The target was the plasmid maintenance system killer protein from Terriglobus roseus.

Target sequence: MTWARLAINCAAAEQVNLSLTRVALHATVEGVIGSFRHAGLEKFFKSGSKAGIQPAHASRLELQLGVLNAAEGPEDMAVPGWKLHALQGKLRGHYAVSVNGNWRMVFAFDGTDAILVDYSDYH

Starting nanobody, numbered sequentially along the chain: QVKLEESGGGSVQAGGSLRLSCAASGHIYRFSIMGWFRQVPGKEREGVARILRAFGTTWYADSVRDRFTISQDNAKNTVYLQMNSLKLEDTAIYYCTLRQAYIGGRYSGSYVWGQGTQVTVSS

In silico complex, binder last:
């Protein structure tokens, strides 16, 4: 199976975590959310069920998941007010956006697919 | 179903400018990303620029940054690509694209493609 190419990313070379390169994306590869670490968030994404998330976060999570599912890379999550940032340590290569209060959505990318999507209270 | 119609392509001398337009018809969810890919015959398509329509955030390939500007008129469901300081290597077929997704899995992150419009830069 032949797959997507990384986008070329010279403008983002000034951003330490964008990597390094974005080669041109191959038009035949669909970017989607490929995996979740958080089962309740996955159920919310797939079915709309709020049972595994805080219901008060549902509107924000819907926006963030909708953008993430359409995104070609982490820079597409750089929405004003979401406080996109790269994570360090054990989560190097992951990014976070703010949901509400201390709650964050965490994710990484494998090509154009968002992966390991998580939703947790940051304490 | 969504249809995309590009216009504004043509021939121009190096150093010149062109403005491409892409009008979308049909239902477009607010979590959509519209943008432009280009393809030189015999090569793979490459991403040029994109805009997250709900928030207006943009991305550019490094080869076009500072020369090309993507913008939108949401009232007309139209995106524009202003191409300045055109170079011979910008000669390609330019395709408008749309990606969108919806909670509940009803829509995938696949691209909708326009028919393409030729841009030819000559010396």

All structures and effects on binding were computed, not measured, and reflect how a structure prediction model judged the interface.

## Step 1: Tyr111Pro

Tyr111Pro, in the binder's CDR3, scored level with the starting design, which remained the template for further mutations. The tyrosine had formed a hydrogen bond with target Glu72. Proline has no side-chain donor to replace it, but the variant could not be placed reliably, so its contacts were uncertain.

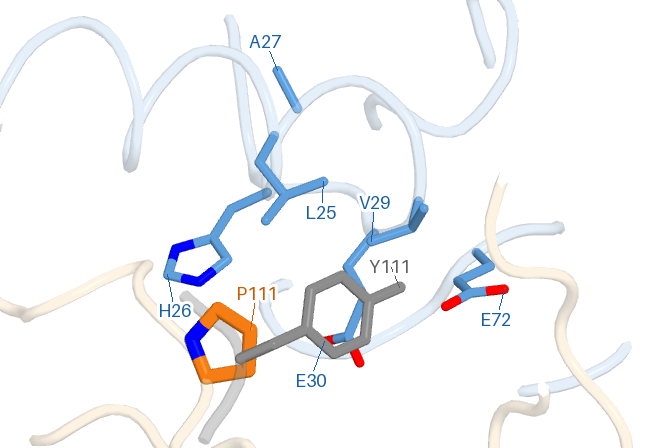
Tyr111Pro near target Val29, Glu30 and Glu72, with the old side chain in gray, the new one in orange and target residues in blue. In every panel, a dashed line is a polar contact in that particular model; the description keeps to bonds found in a majority of the models.

## Step 2: Gly104Phe

Gly104Phe, in CDR3, was predicted to stabilize the complex and became the template. Glycine had offered only a backbone hydrogen bond to target Phe45. Phenylalanine kept that bond and lay against target Phe44, Ser47, Gly48 and Glu62, probably covering surface that glycine left bare.

The binder also shifted, gaining hydrogen bonds from its Trp59 to target Glu75 and from its Arg99 and Gly105 to the backbones of target Glu30 and Lys46, respectively. Arg99 lost its salt bridge with target Glu72.

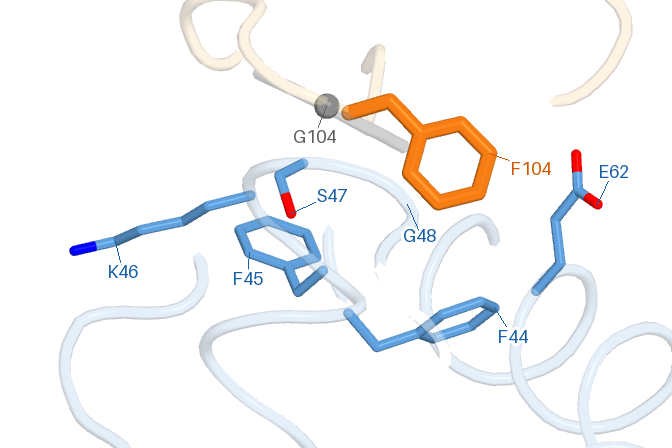
Gly104Phe beside target Phe44, Phe45, Ser47, Gly48 and Glu62.

## Step 3: Arg99Trp

With Arg99Trp in CDR3, predicted affinity was about unchanged, and the template stood. Arginine's hydrogen bonds to the backbone of target Glu30 and Gly31 gave way to tryptophan packing against target Val29, Glu30, Val32 and Ala70, with a bond to the Ala70 backbone. As the binder moved, its Ile103 traded target Glu62 for Gly66 and Asn69, among other changes. Gains and losses may have cancelled.

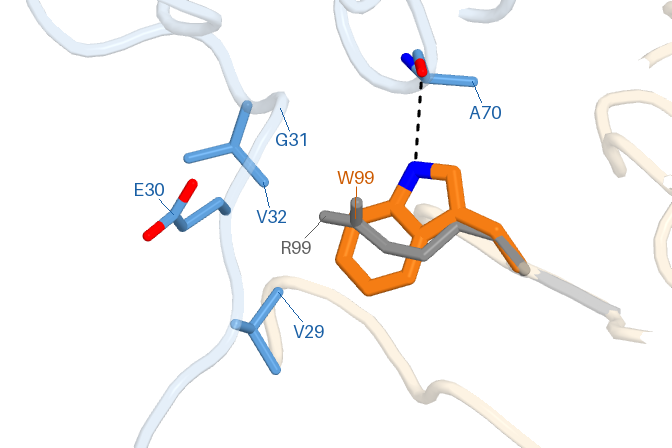
Arg99Trp near target Val29, Glu30, Val32 and Ala70, with the old binder overlaid on the new pose.

## Step 4: Ser108Val

The CDR3 mutation Ser108Val was expected neither to help nor to hurt, and was dropped. Serine had hydrogen-bonded to target Asn69, whereas valine only grazed target Val29. The pose changed, and binder Arg99 lost its bond to the backbone of target Glu30. Neither hydrogen bond appeared essential.

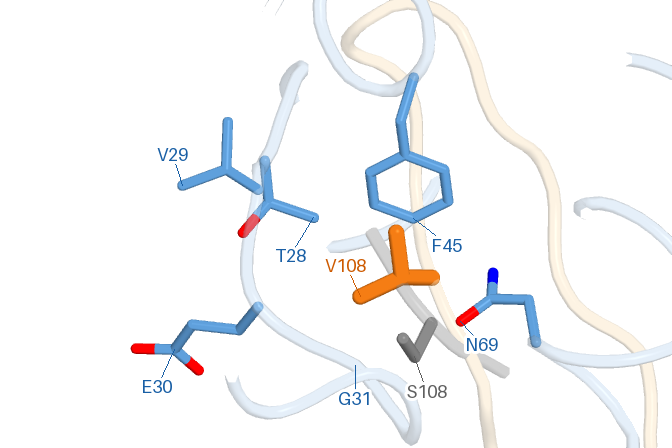
Ser108Val near target Val29 and Asn69, with the old binder overlaid on the new pose.

## Step 5: Arg50Asn

Arg50Asn, in CDR2, scored far below the template and was discarded. Arginine had formed salt bridges with target Glu72, Glu75 and Asp76. The variant gave no dependable binding geometry, but a short, neutral asparagine cannot make salt bridges, and leaving this acidic cluster without its partner was the likely cost.

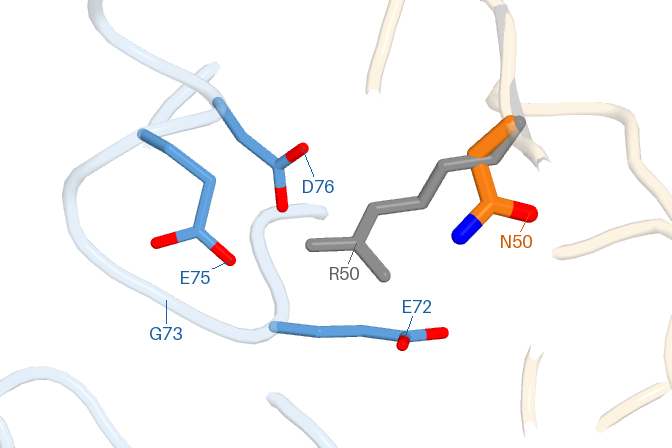
Arg50Asn near target Glu72, Glu75 and Asp76, with the variant overlaid on the earlier design's pose.

## Step 6: Tyr102Glu

Tyr102Glu, in CDR3, gave much higher predicted affinity and was carried forward. Both residues bonded to target Asn69 through their own backbone, so local contacts did not explain the gain. The binder settled differently, however, with its CDR1 Arg30 forming a salt bridge to target Glu62 and its Phe31 reaching target Val67. The benefit may therefore have been indirect.

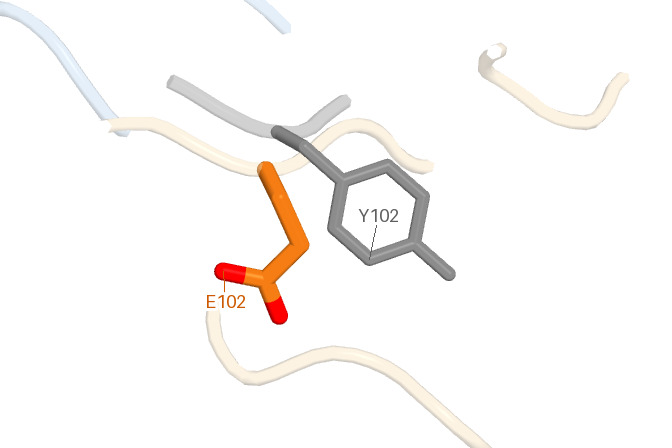
Tyr102Glu, with the old binder overlaid on the new pose and no target residue close enough to draw.

## Step 7: Glu102Ser

Glu102Ser was predicted to destabilize the complex, so glutamate stayed. Serine preserved the backbone hydrogen bond to target Asn69, but the pose moved and binder Arg99 lost its bond to the backbone of target Glu30. The side chain at position 102 possibly influenced how the loop sat.

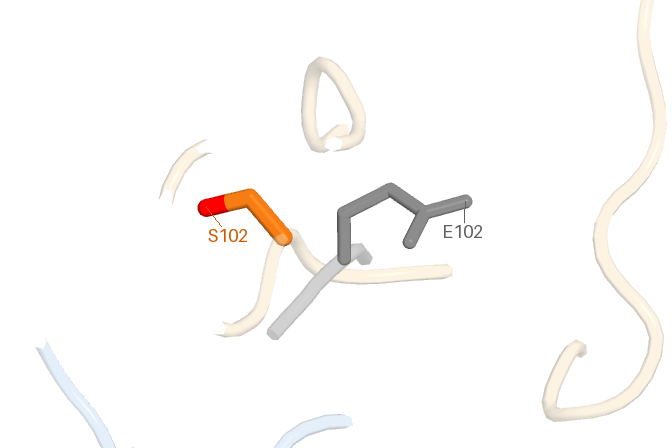
Glu102Ser, with no target residue near enough to be shown.

## Step 8: Ala54Leu

Ala54Leu, in CDR2, scored far above the template and replaced it. Alanine had made no consistent contact, and leucine only brushed target Leu63. The binder repositioned, bringing its framework Phe37 against target Glu72, while its Arg99 lost the bond to target Glu30. A larger nonpolar group might suit the area around Leu63, but so light a contact did not account for the size of the gain.

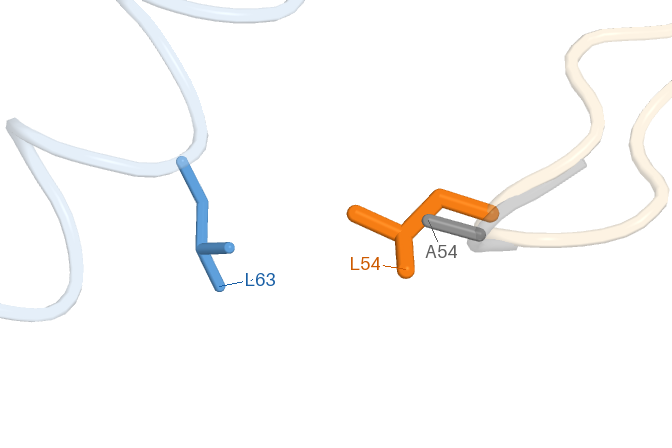
Ala54Leu beside target Leu63.

## Step 9: Phe104Lys

Phe104Lys was expected to hurt binding and was not kept. Phenylalanine had rested on target Phe44, Ser47, Gly48 and Glu62 and made a backbone bond with target Phe45, whereas lysine held no lasting contact. Binder Phe37 also left target Glu72, and binder Glu102 lost its bond to target Asn69. A flexible, charged chain seemed a poor substitute for the flat ring, even with Glu62 nearby.

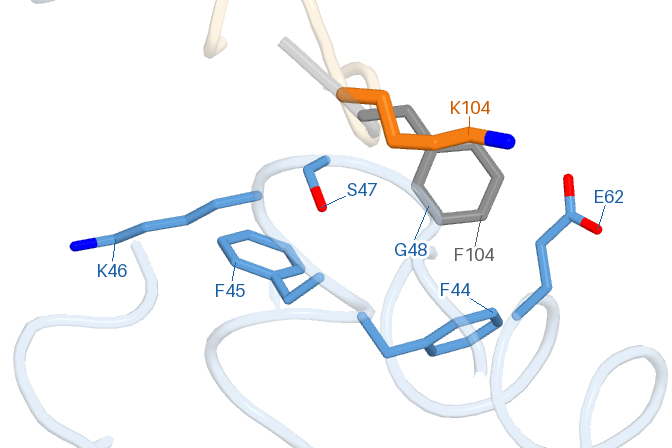
Phe104Lys with target Phe44, Phe45, Ser47, Gly48 and Glu62.

## Step 10: Glu102Gln

Glu102Gln left predicted affinity essentially where it was, and the template kept glutamate. The backbone bond to target Asn69 persisted. Since glutamine is neutral but similar in shape, the negative charge appeared dispensable. Taken with tyrosine and serine, this suggested a preference for a fairly long, flexible, polar side chain.

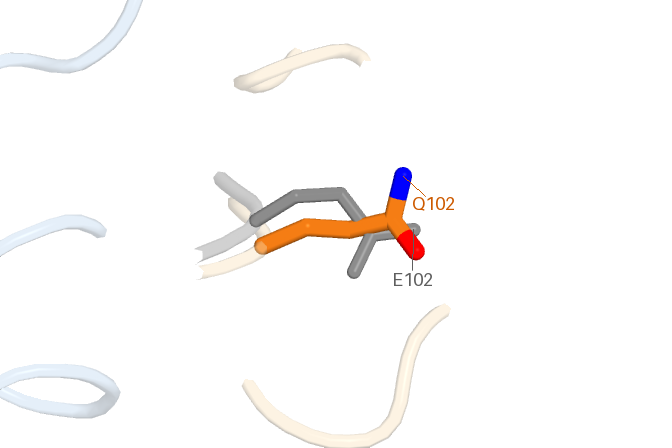
Glu102Gln, with no target residue within drawing range.

## Step 11: Phe104Val

Phe104Val was predicted to destabilize the complex strongly and was rejected. Valine retained the backbone bond with target Phe45 and contact with target Gly48, but did not reach target Phe44, Ser47 or Glu62. This supported a role for the ring's broad surface. The contacts did not explain why valine fared worse than lysine.

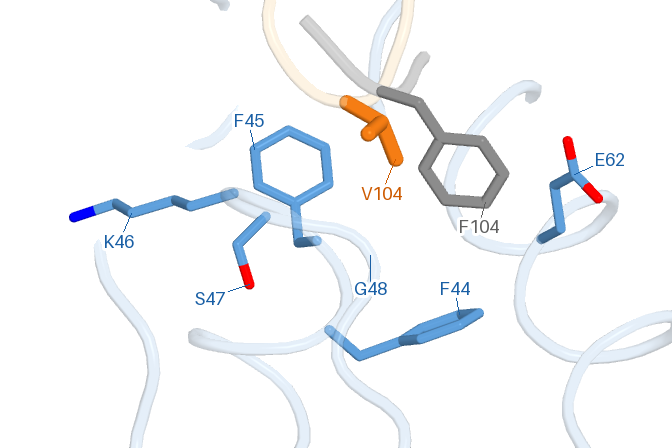
Phe104Val with target Phe44, Phe45, Ser47, Gly48 and Glu62.

## Step 12: Gly109Leu

Gly109Leu, in CDR3, scored on a par with the template and was set aside. Glycine had skimmed target Thr28, Val29, Glu30 and Val32. Leucine, in an altered pose, packed against target Glu30 and Gly31. An acidic residue and a glycine probably offered little nonpolar surface for it to bury.

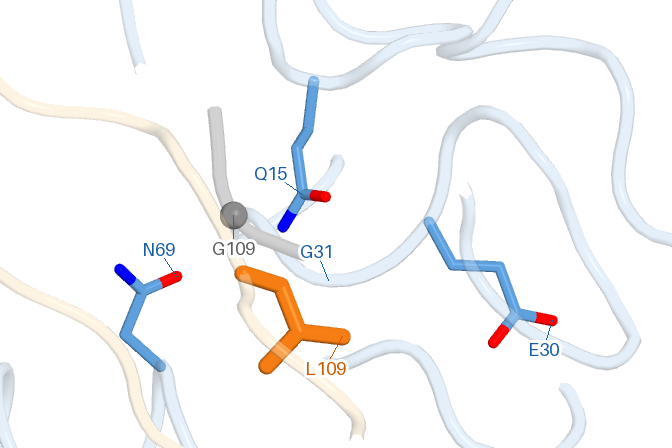
Gly109Leu near target Gln15, Glu30, Gly31 and Asn69.

## Step 13: Tyr111Lys

For Tyr111Lys, no real change in binding was expected, and tyrosine was retained. Its hydrogen bond to target Glu72 became a salt bridge with lysine, while binder Phe37 lost contact with that same glutamate. The new charge pair may have added little because binder Arg50 already paired with Glu72.

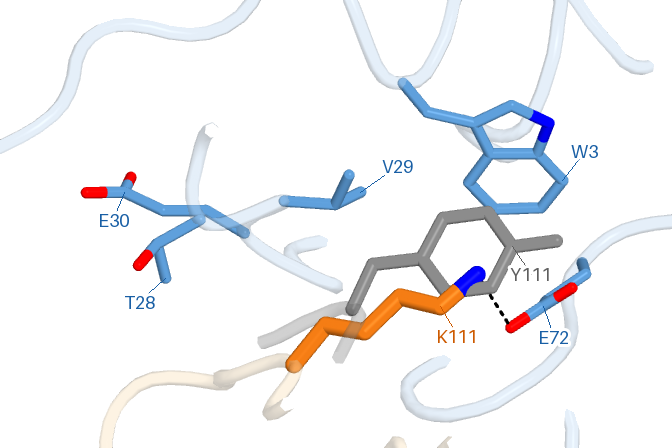
Tyr111Lys near target Trp3, Glu30 and Glu72.

## Step 14: Arg99Tyr

With Arg99Tyr, predicted affinity was much lower, so arginine stayed. In this template, arginine hydrogen-bonded to the backbone of target Ala70 and Ala71 and leaned on target Glu72. Tyrosine merely packed against Ala70. The binder shifted, and its Ile33, Phe37 and Thr57 came away from target Asp76, Glu72 and Pro80, respectively.

Tryptophan, tolerated on an earlier template, had still bonded to the target backbone. That bond may have distinguished the two aromatic residues, although the different templates limited the comparison.

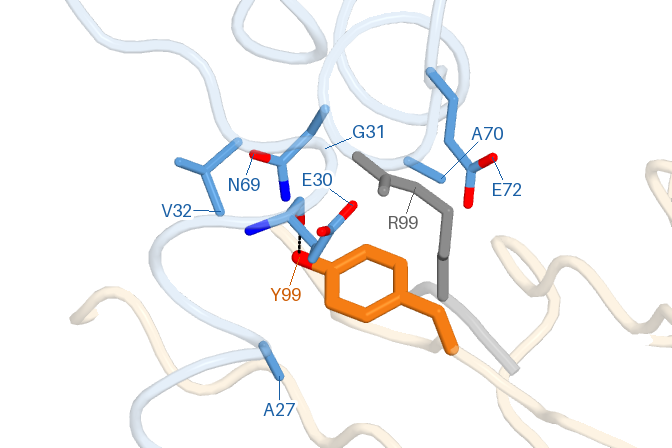
Arg99Tyr near target Glu30, Gly31, Ala70 and Glu72.

## Step 15: Tyr107Pro

Tyr107Pro, in CDR3, was predicted to leave the complex about as stable as before and was not adopted. Tyrosine had lain against target Lys46, while proline found no regular partner. That contact apparently contributed little.

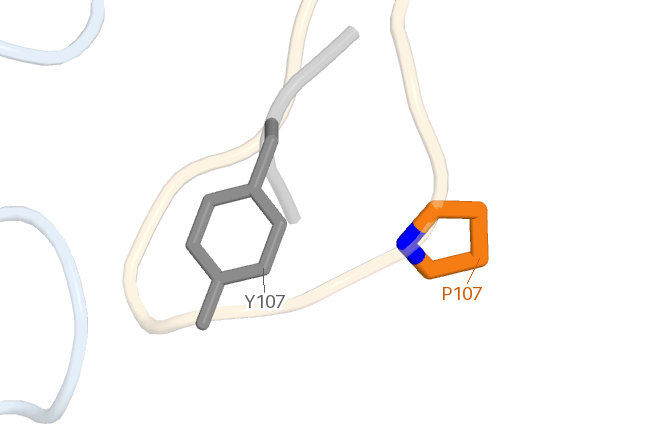
Tyr107Pro, with the old binder overlaid on the new pose and no target residue close enough to draw.

## Step 16: Tyr107Trp

Tyr107Trp scored much like the template, which was left unchanged. Tryptophan also gave up the contact with target Lys46 without establishing another. Similar results for such different side chains suggested a permissive position.

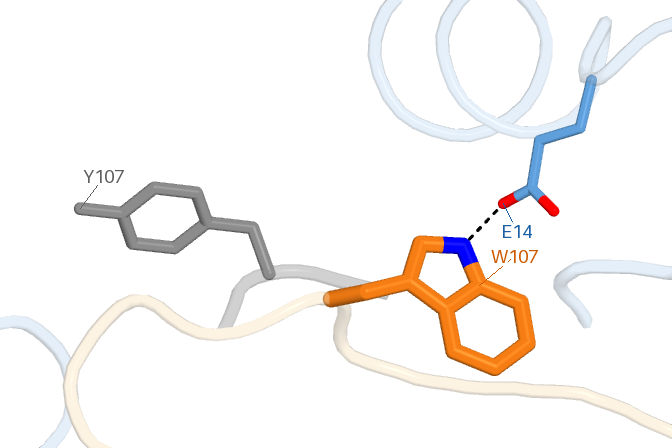
Tyr107Trp near target Glu14, with the old binder overlaid on the new pose.

## The resulting design

The best design was the template from step 8, carrying Ala54Leu/Tyr102Glu/Gly104Phe. It scored far above the starting nanobody, and its interface was predicted with confidence.

Final sequence: QVKLEESGGGSVQAGGSLRLSCAASGHIYRFSIMGWFRQVPGKEREGVARILRLFGTTWYADSVRDRFTISQDNAKNTVYLQMNSLKLEDTAIYYCTLRQAEIFGRYSGSYVWGQGTQVTVSS

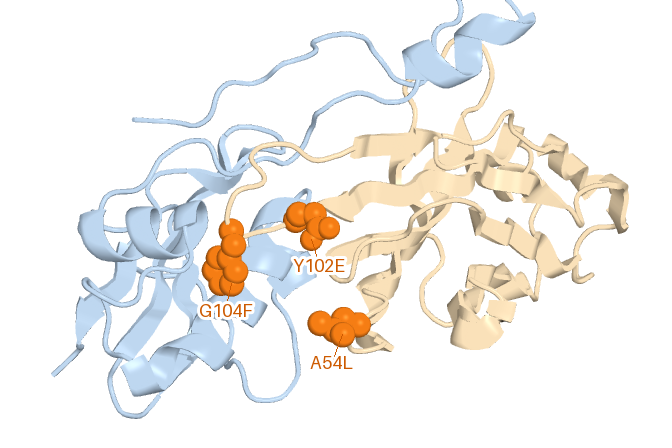
The whole final complex, with the target in pale blue, the binder in pale orange and the Ala54Leu/Tyr102Glu/Gly104Phe side chains as orange spheres.

## What the predictions favored

The predictions pointed to three binder anchors. Position 50 favored arginine, long and positively charged, facing target Glu72, Glu75 and Asp76. Position 104 favored an aromatic ring against target Phe44, Ser47, Gly48 and Glu62. Position 99 appeared to need a side chain that could hydrogen-bond to the target backbone, as arginine and tryptophan did.

Large predicted gains also came from leucine at binder position 54 and glutamate at 102, where glutamine served about as well. Neither side chain made much direct contact, so both may have acted through the binder's pose. Binder Phe31, Leu52, Phe55 and Ile103 covered nonpolar target residues including Phe45, Leu63, Leu65, Val67, Val79 and Trp82, but their importance was not tested by mutation.

The substitutions to avoid, by these predictions, were asparagine at binder position 50, tyrosine at 99, serine or the original tyrosine at 102, and glycine, lysine or valine at 104. Binder positions 107, 108, 109 and 111 tolerated the mutations tried, but neither added bulk nor a new salt bridge there raised predicted affinity.